# Interface mutations in a minibinder against Perkinsus MOG1

The target is the putative nuclear import protein MOG1 from Perkinsus.

Target sequence: MSNRECRRENSYPSEWEPGDLEDKQLYGGAIECLIPKGFADSSTVRTVPDYQEVFTNVVDDSGASLVIELLNFAEELKESDEVARHFFSDLAEATDSVSYDIDEISCRKAANGDSLVMVNGRHIHDKEGLKWTPLAMGIRRMPQYSSDMVVTLTHGSQSAGGFETSSVLEKNLWLILESIEVKDDSLFL

Starting binder sequence: NEETKALKFFRFLQEKMKDEDFKKLLEENEEKAEKVVLKEAPDDIKDITKFYFNVIFNGPWWRKDQ

Co-folded model of the target and the binder:
């Protein structure tokens, strides 16, 4: 039985301002990007694969997580829609979601010319669609490094009567995705 | 100080991760490790402990076969 008495499931996310984030060094300093203040490095409390950087929100009870992944460049993917659908569904399958909904796919170019693909929506956990996780996923395509960088901002899981937040997550994730700088190319060798 | 329950849980878990026996238990049997965390968590955060344990270890946004 779903019950709205669970106010404690998650806080509704706020839209971030640039001052809500701070520069952090990732992957031993080879990557620099903005990370929201109040997101703690999850590697201090669990094993995190070497290709990931993972952060958990510890300033509110949202259950929000930020996951950055360095993956092999998926050269078969040409169009932004293909890129978005591939990575969004790949994560759904990898986490045993039964289905997913995409609300929006959009594209930008980074200052250095890298293609940026954004997709936001939800992963659905049950056949009835009564349990879901809102998320935004940004893909920064770096063919020069044979890599796709996938950045995923998730809100805590929702039940029937919960919040739909994917558009806020998308807005917030753009601040992170556009801030990424490669500082040391040797990371990709 | 006005630490959130989330931050208190995170700090509690950081201290647990210094215990080599707990780390081994977590790797071998996450379900039993969760029970240890639920039992040992300070009283003022027990109500959110299961939720945040799952966010950190079992969130539906983590790849299962890391």
């Amino acid at each position: 039985m779903s019950n709205r008495e669970c106010r404690r499931e998650n806080s509704y996310p706020s839209e971030w301002e640039p001052g809500d984030l701070e520069d952090k060094q990732l992957y031993g300093g080879a990557i620099e990007c903005l990370i929201p203040k109040g997101f703690a490095d999850s590697s201090t409390v669990r094993t995190v694969p070497d290709y990931q950087e993972v952060f958990t929100n510890v300033v509110d009870d949202s259950g929000a997580s930020l996951v950055i992944e360095l993956l092999n460049f998926a050269e078969e993917l040409k169009e932004s829609d293909e890129v978005a659908r591939h990575f969004f569904s790949d994560l759904a399958e990898a986490t045993d979601s039964v289905s997913y909904d995409i609300d929006e796919i959009s594209c930008r170019k980074a200052a250095n010319g890298d293609s940026l693909v954004m997709v936001n929506g939800r992963h659905i956990h049950d056949k009835e669609g009564l349990k879901w996780t809102p998320l935004a996923m940004g893909i920064r395509r770096m063919p020069q490094y044979s890599s796709d960088m996938v950045v995923t901002l998730t809100h805590g899981s929702q039940s029937a009567g919960g919040f739909e937040t994917s558009s806020v997550l998308e807005k917030n994730l753009w601040l992170i995705l556009e801030s990424i700088e490669v500082k040391d190319d040797s990371l990709f060798l | 100080n006005e630490e959130t329950k989330a931050l208190k849980f995170f700090r509690f878990l950081q201290e647990k991760m210094k215990d080599e026996d707990f780390k081994k238990l977590l790797e071998e049997n996450e379900e039993k490790a969760e029970k240890v965390v639920l039992k040992e968590a300070p009283d003022d955060i027990k109500d959110i402990t299961k939720f945040y344990f799952n966010v950190i270890f079992n969130g539906p946004w983590w790849r299962k076969d890391q």

Every structure and binding effect described here is a computational prediction, not a measurement.

## Helix 4, helix 1 and the C-terminal loop

The first mutant, I48->V, shortens a residue in binder helix 4 that only grazes target R8. It is predicted to be neutral, and the starting design remains the running best. V48 has no stable contact, suggesting that the original one contributes little.

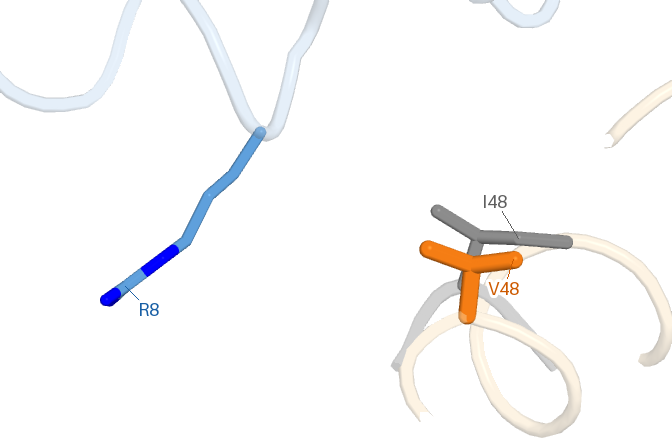
I48->V beside target R8, with the old side chain gray, the new one orange and target residues blue. Only one of the repeated predictions is pictured each time, with dashes for its possible hydrogen bonds; the discussion ignores those that don't recur across predictions.

In F10->L + K64->L, the original helix 1 phenylalanine lies against target A40, S42, V45 and V58, while the loop lysine touches target T95 and shares a backbone hydrogen bond with target A94. Predicted affinity decreases sharply. L10 retains only target V45, L64 loses the backbone bond, and binder L7 loses its own to target V58. Both ends of the interface probably loosen.

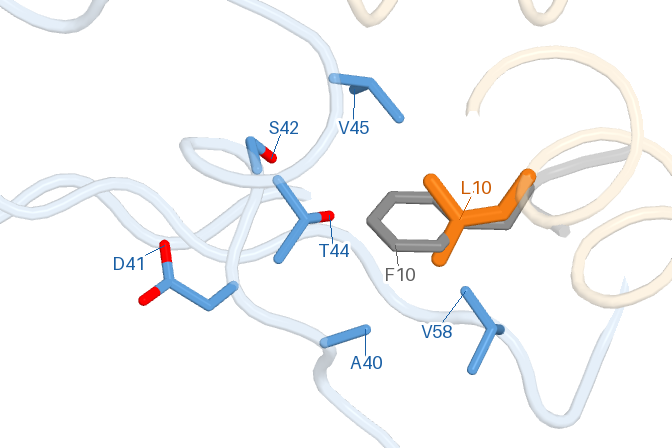
F10->L among target A40, S42, V45 and V58.

W61->Q + R63->I alters the C-terminal loop. W61 hydrogen-bonds to target S65 and touches target T133 and T154; R63 forms salt bridges with target E69 and D90 and rests against target L91 and A94. This mutant ranks lower. Q61 has no stable partner and I63 merely brushes target Q52, so lost burial, lost charge pairing or both may be responsible.

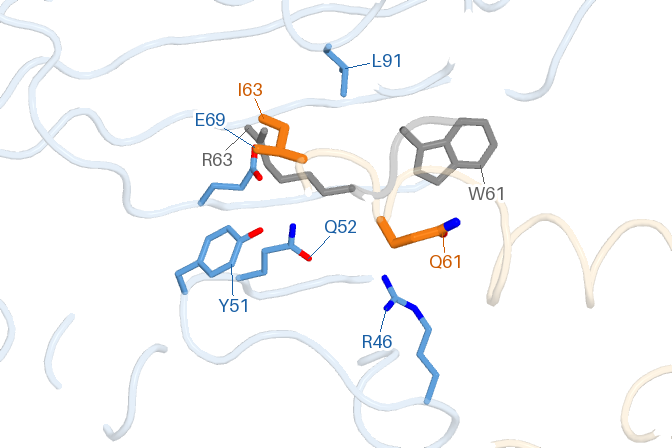
W61->Q + R63->I near target Q52, E69 and L91, with the old binder superposed on the new pose.

D47->E + P60->L changes a helix 4 residue without stable contacts and a proline that touches target H125 and bonds through its backbone to target T95. The pair is predicted to be deleterious. E47 remains unengaged, while L60 keeps the bond and meets target T133 and L135. The contacts do not explain the loss, though proline's rigidity may help shape the loop.

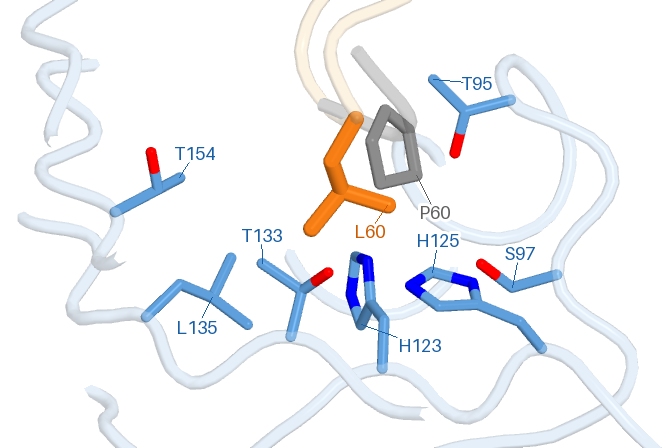
P60->L with target T95, H125, T133 and L135.

A6->P + W62->F replaces an alanine touching target V58 and a tryptophan lying on target strand residues V54 and V67. Predicted affinity increases, and this becomes the running best. P6 still touches target V58, F62 only skims the surface, and binder P60 moves to target T133 and T154. Proline may steady the start of helix 1, or the smaller ring may let the loop resettle; neither mutation can be credited alone.

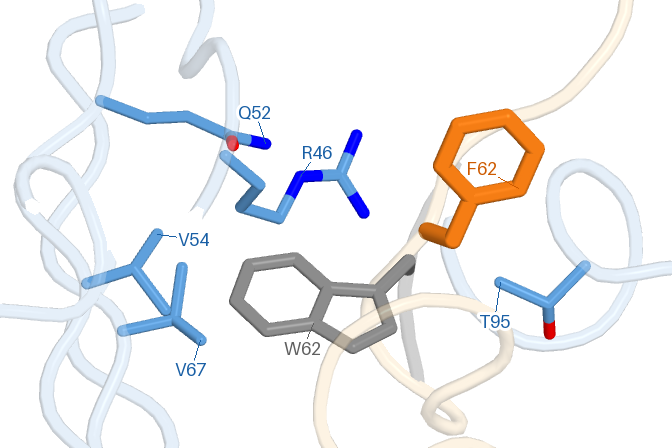
W62->F with target R46, V54, V67 and T95.

F57->Y adds a hydroxyl to a helix 4 ring resting against target R46. Predicted affinity is essentially unchanged, and F57 stays. Y57 hydrogen-bonds to the backbone of target V45, a gain perhaps offset by the cost of stripping water from the hydroxyl.

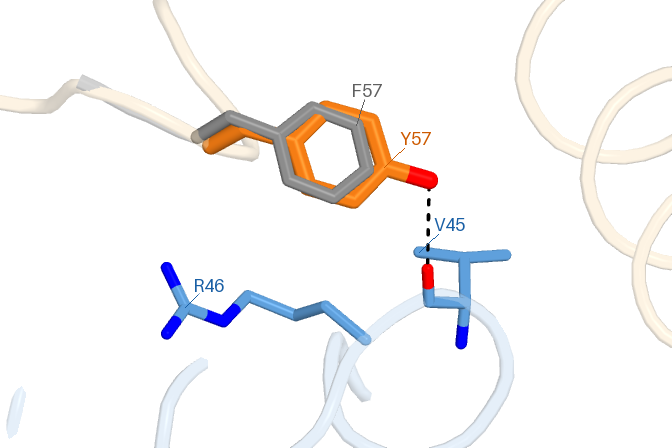
F57->Y beside target V45 and R46.

P6->I + Q14->E concerns helix 1, where P6 touches target V58 and Q14 lies against target T44 and V45, hydrogen-bonding to the threonine. The mutant ranks lower. I6 additionally reaches target D60 and D61, and E14 keeps the glutamine's contacts, but binder K64 loses a salt bridge to target D96. That loss, reduced rigidity or added negative charge against an acidic target could each contribute.

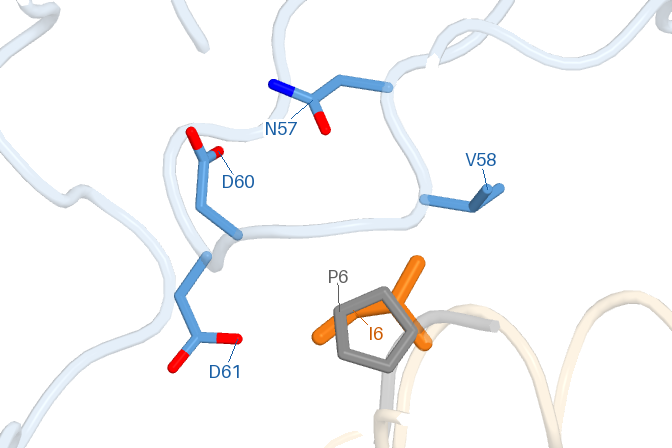
P6->I near target V58, D60 and D61.

In L7->G + V55->N, the leucine contacts target V58 through both side chain and backbone, and the valine covers target G63. Predicted affinity is lower. G7 keeps only the backbone hydrogen bond, and N55 bonds to the backbone of target G63. The new polar contact plausibly fails to repay the lost nonpolar packing, and glycine may also weaken helix 1.

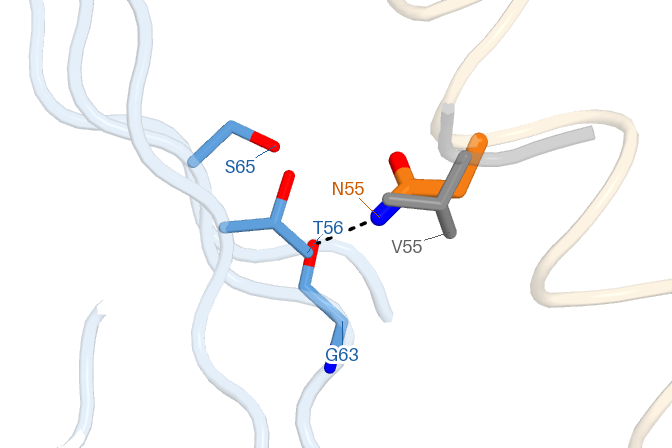
V55->N with target T56, G63 and S65.

## The binder loop and the target strands

F62->V removes a ring that makes only glancing contact with target R46, A94 and T95. The mutation is predicted to be beneficial and is carried forward. V62 is equally peripheral, but binder W61 regains its hydrogen bond to target S65. The benefit seems indirect, perhaps because a small branched residue favors a suitable loop conformation.

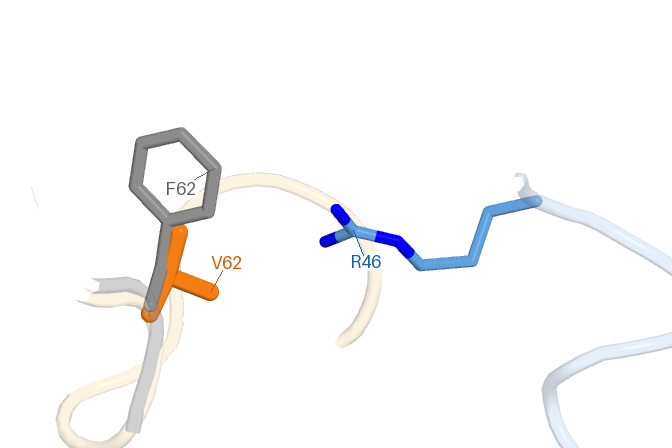
F62->V beside target R46.

L13->W + R63->V enlarges a helix 1 residue touching target V45 and removes the arginine paired with target E69 and D90. The mutant ranks far lower. Neither new residue can be placed reliably, so any explanation is tentative: the salt bridges are necessarily lost, and tryptophan may crowd the helix contact.

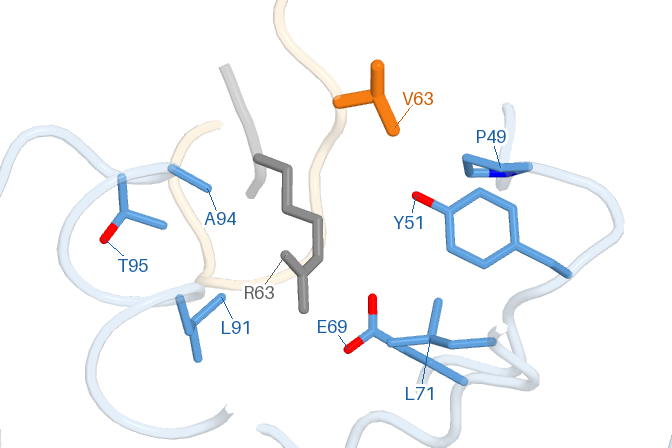
R63->V near target E69, L91 and A94, with the mutant superposed on the earlier design's pose.

Y52->M + W61->L replaces two aromatics. Y52 hydrogen-bonds to the backbone of target D60 and G63, and W61 now touches target R46, V54 and V67 while bonding to target S65. Predicted affinity is higher, and both mutations join the running best. M52 makes little contact, L61 settles against target V67, T152 and T154, and binder P6 and F51 reach target D61. Leucine may fit the strand surface better, although its effect is not isolated.

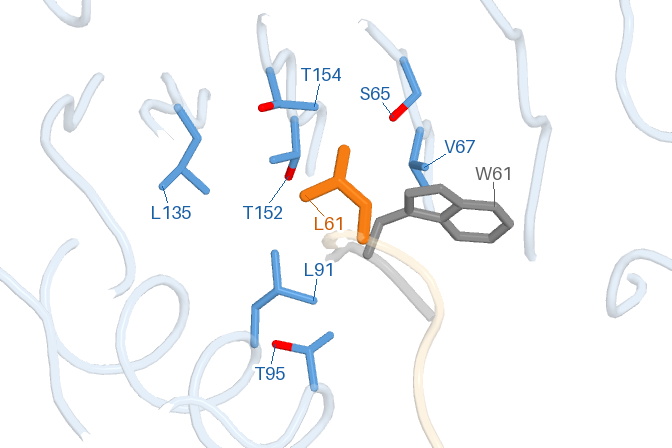
W61->L among target S65, V67, T152 and T154.

V55->F + R63->D enlarges the residue over target G63 and reverses the charge facing target E69 and D90. Predicted affinity decreases. F55 extends to target T56, A64 and S65, whereas D63 trades the salt bridges for a hydrogen bond to target Y51. Putting a carboxylate near an acidic patch is the likelier cause.

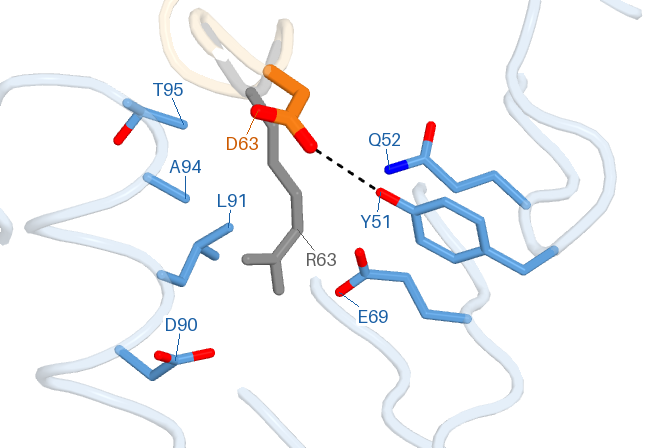
R63->D with target Y51, E69 and D90.

## The N-terminal segment and the helical face

E2->Y + M52->R changes a residue with no stable contact and one that lightly touches target T56 and N57. The mutant ranks about the same and is not retained. Y2 stays unengaged, while R52 hydrogen-bonds to the backbone of target N57, D60 and S62. As with tyrosine here, such bonds may do little more than replace bonds to water.

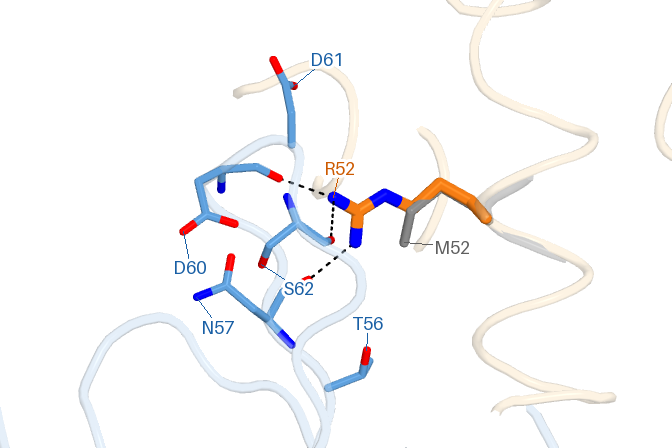
M52->R near target N57, D60 and S62.

In E3->L + Q14->L, the glutamate has no lasting partner, and the glutamine supplies the hydrogen bond to target T44. The combination is predicted to be deleterious. L3 gains no contact, and L14 still lies against target T44 and V45 but cannot form the bond. Together with the E14 mutant, this suggests a preference for a neutral polar side chain.

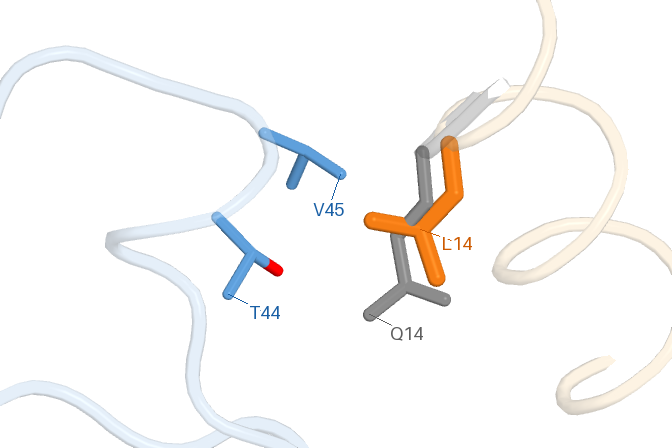
Q14->L beside target T44 and V45.

L7->R + V55->T brings polarity to the residues covering target V58 and G63, respectively. The predicted effect is neutral, leaving the running best unchanged. Both contacts persist, probably because arginine's aliphatic stem substitutes for leucine and threonine has valine's shape.

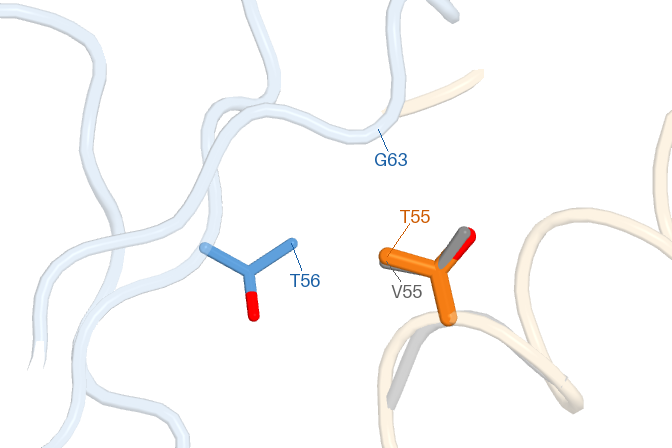
V55->T with target T56 and G63.

T4->I replaces a threonine that touches target V59 and hydrogen-bonds to the backbone of target V58. The mutant ranks lower. I4 preserves the nonpolar contact but loses the bond, which points to a useful role for the hydroxyl.

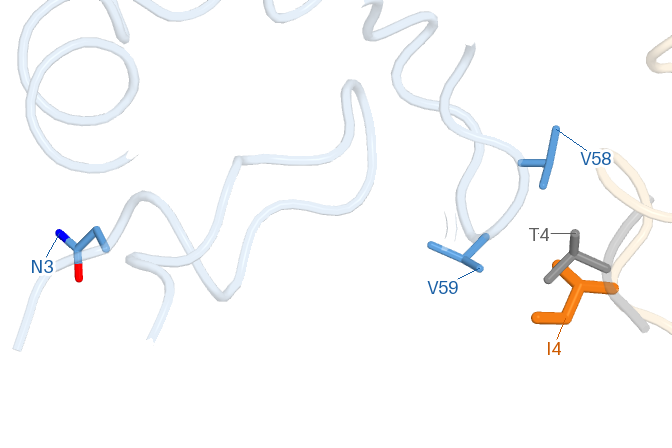
T4->I beside target V58 and V59.

## The strand surface around target V67

E2->N + L61->F alters the unengaged glutamate and the leucine seated on target V67, T152 and T154. Predicted affinity is far lower. N2 makes no stable contact, and F61 touches target S65 and V67 but leaves both threonines. Position 61 is the likelier source, with a flat ring apparently fitting less well than a branched chain.

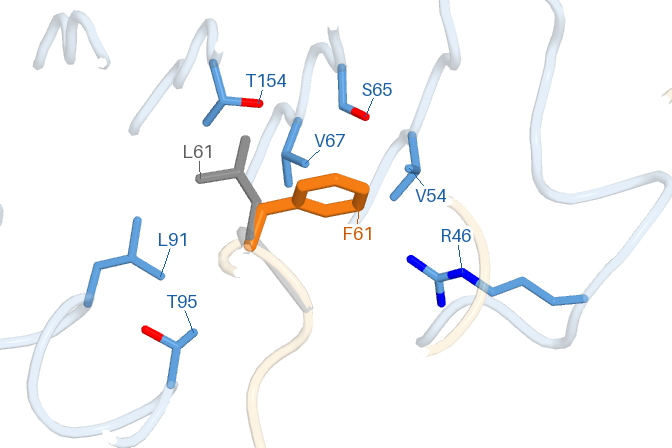
L61->F among target S65, V67 and T154.

## What the target asks of a binder

The best design overall carries A6->P + Y52->M + W61->L + W62->V. Its predicted affinity is far higher than that of the start, and its interface is modelled with confidence.

Final binder sequence: NEETKPLKFFRFLQEKMKDEDFKKLLEENEEKAEKVVLKEAPDDIKDITKFMFNVIFNGPLVRKDQ

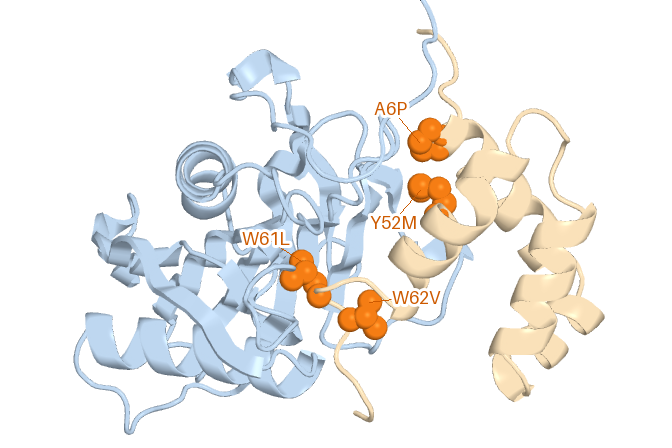
The final complex, with the target pale blue, the binder pale orange and side chains that differ from the start as orange spheres.

Along binder helix 1, the predictions favor nonpolar cover for target V45 and V58, supplied by L7, F10, L13 and M17, with proline at position 6. Neutral hydrogen-bonding side chains flank this face, T4 for the backbone of target V58 and Q14 for target T44. On helix 4, I56 and F57 meet target R46, and a compact valine or threonine at 55 suits target G63.

In the binder's C-terminal loop, the predictions favor proline at 60, leucine at 61 against the target strands, a small residue such as valine at 62, and arginine at 63 for target E69 and D90. The backbone of K64 ties the loop to target A94.

The predictions disfavor replacing R63, shrinking F10, putting glycine at 7 or aromatics at 61 and 62, and removing the polar groups at 4 and 14. Most of these preferences are inferred from paired mutations and are correspondingly less certain. Added hydrogen bonds at 52 and 57 bring no predicted gain, so fit appears to matter more than additional contacts.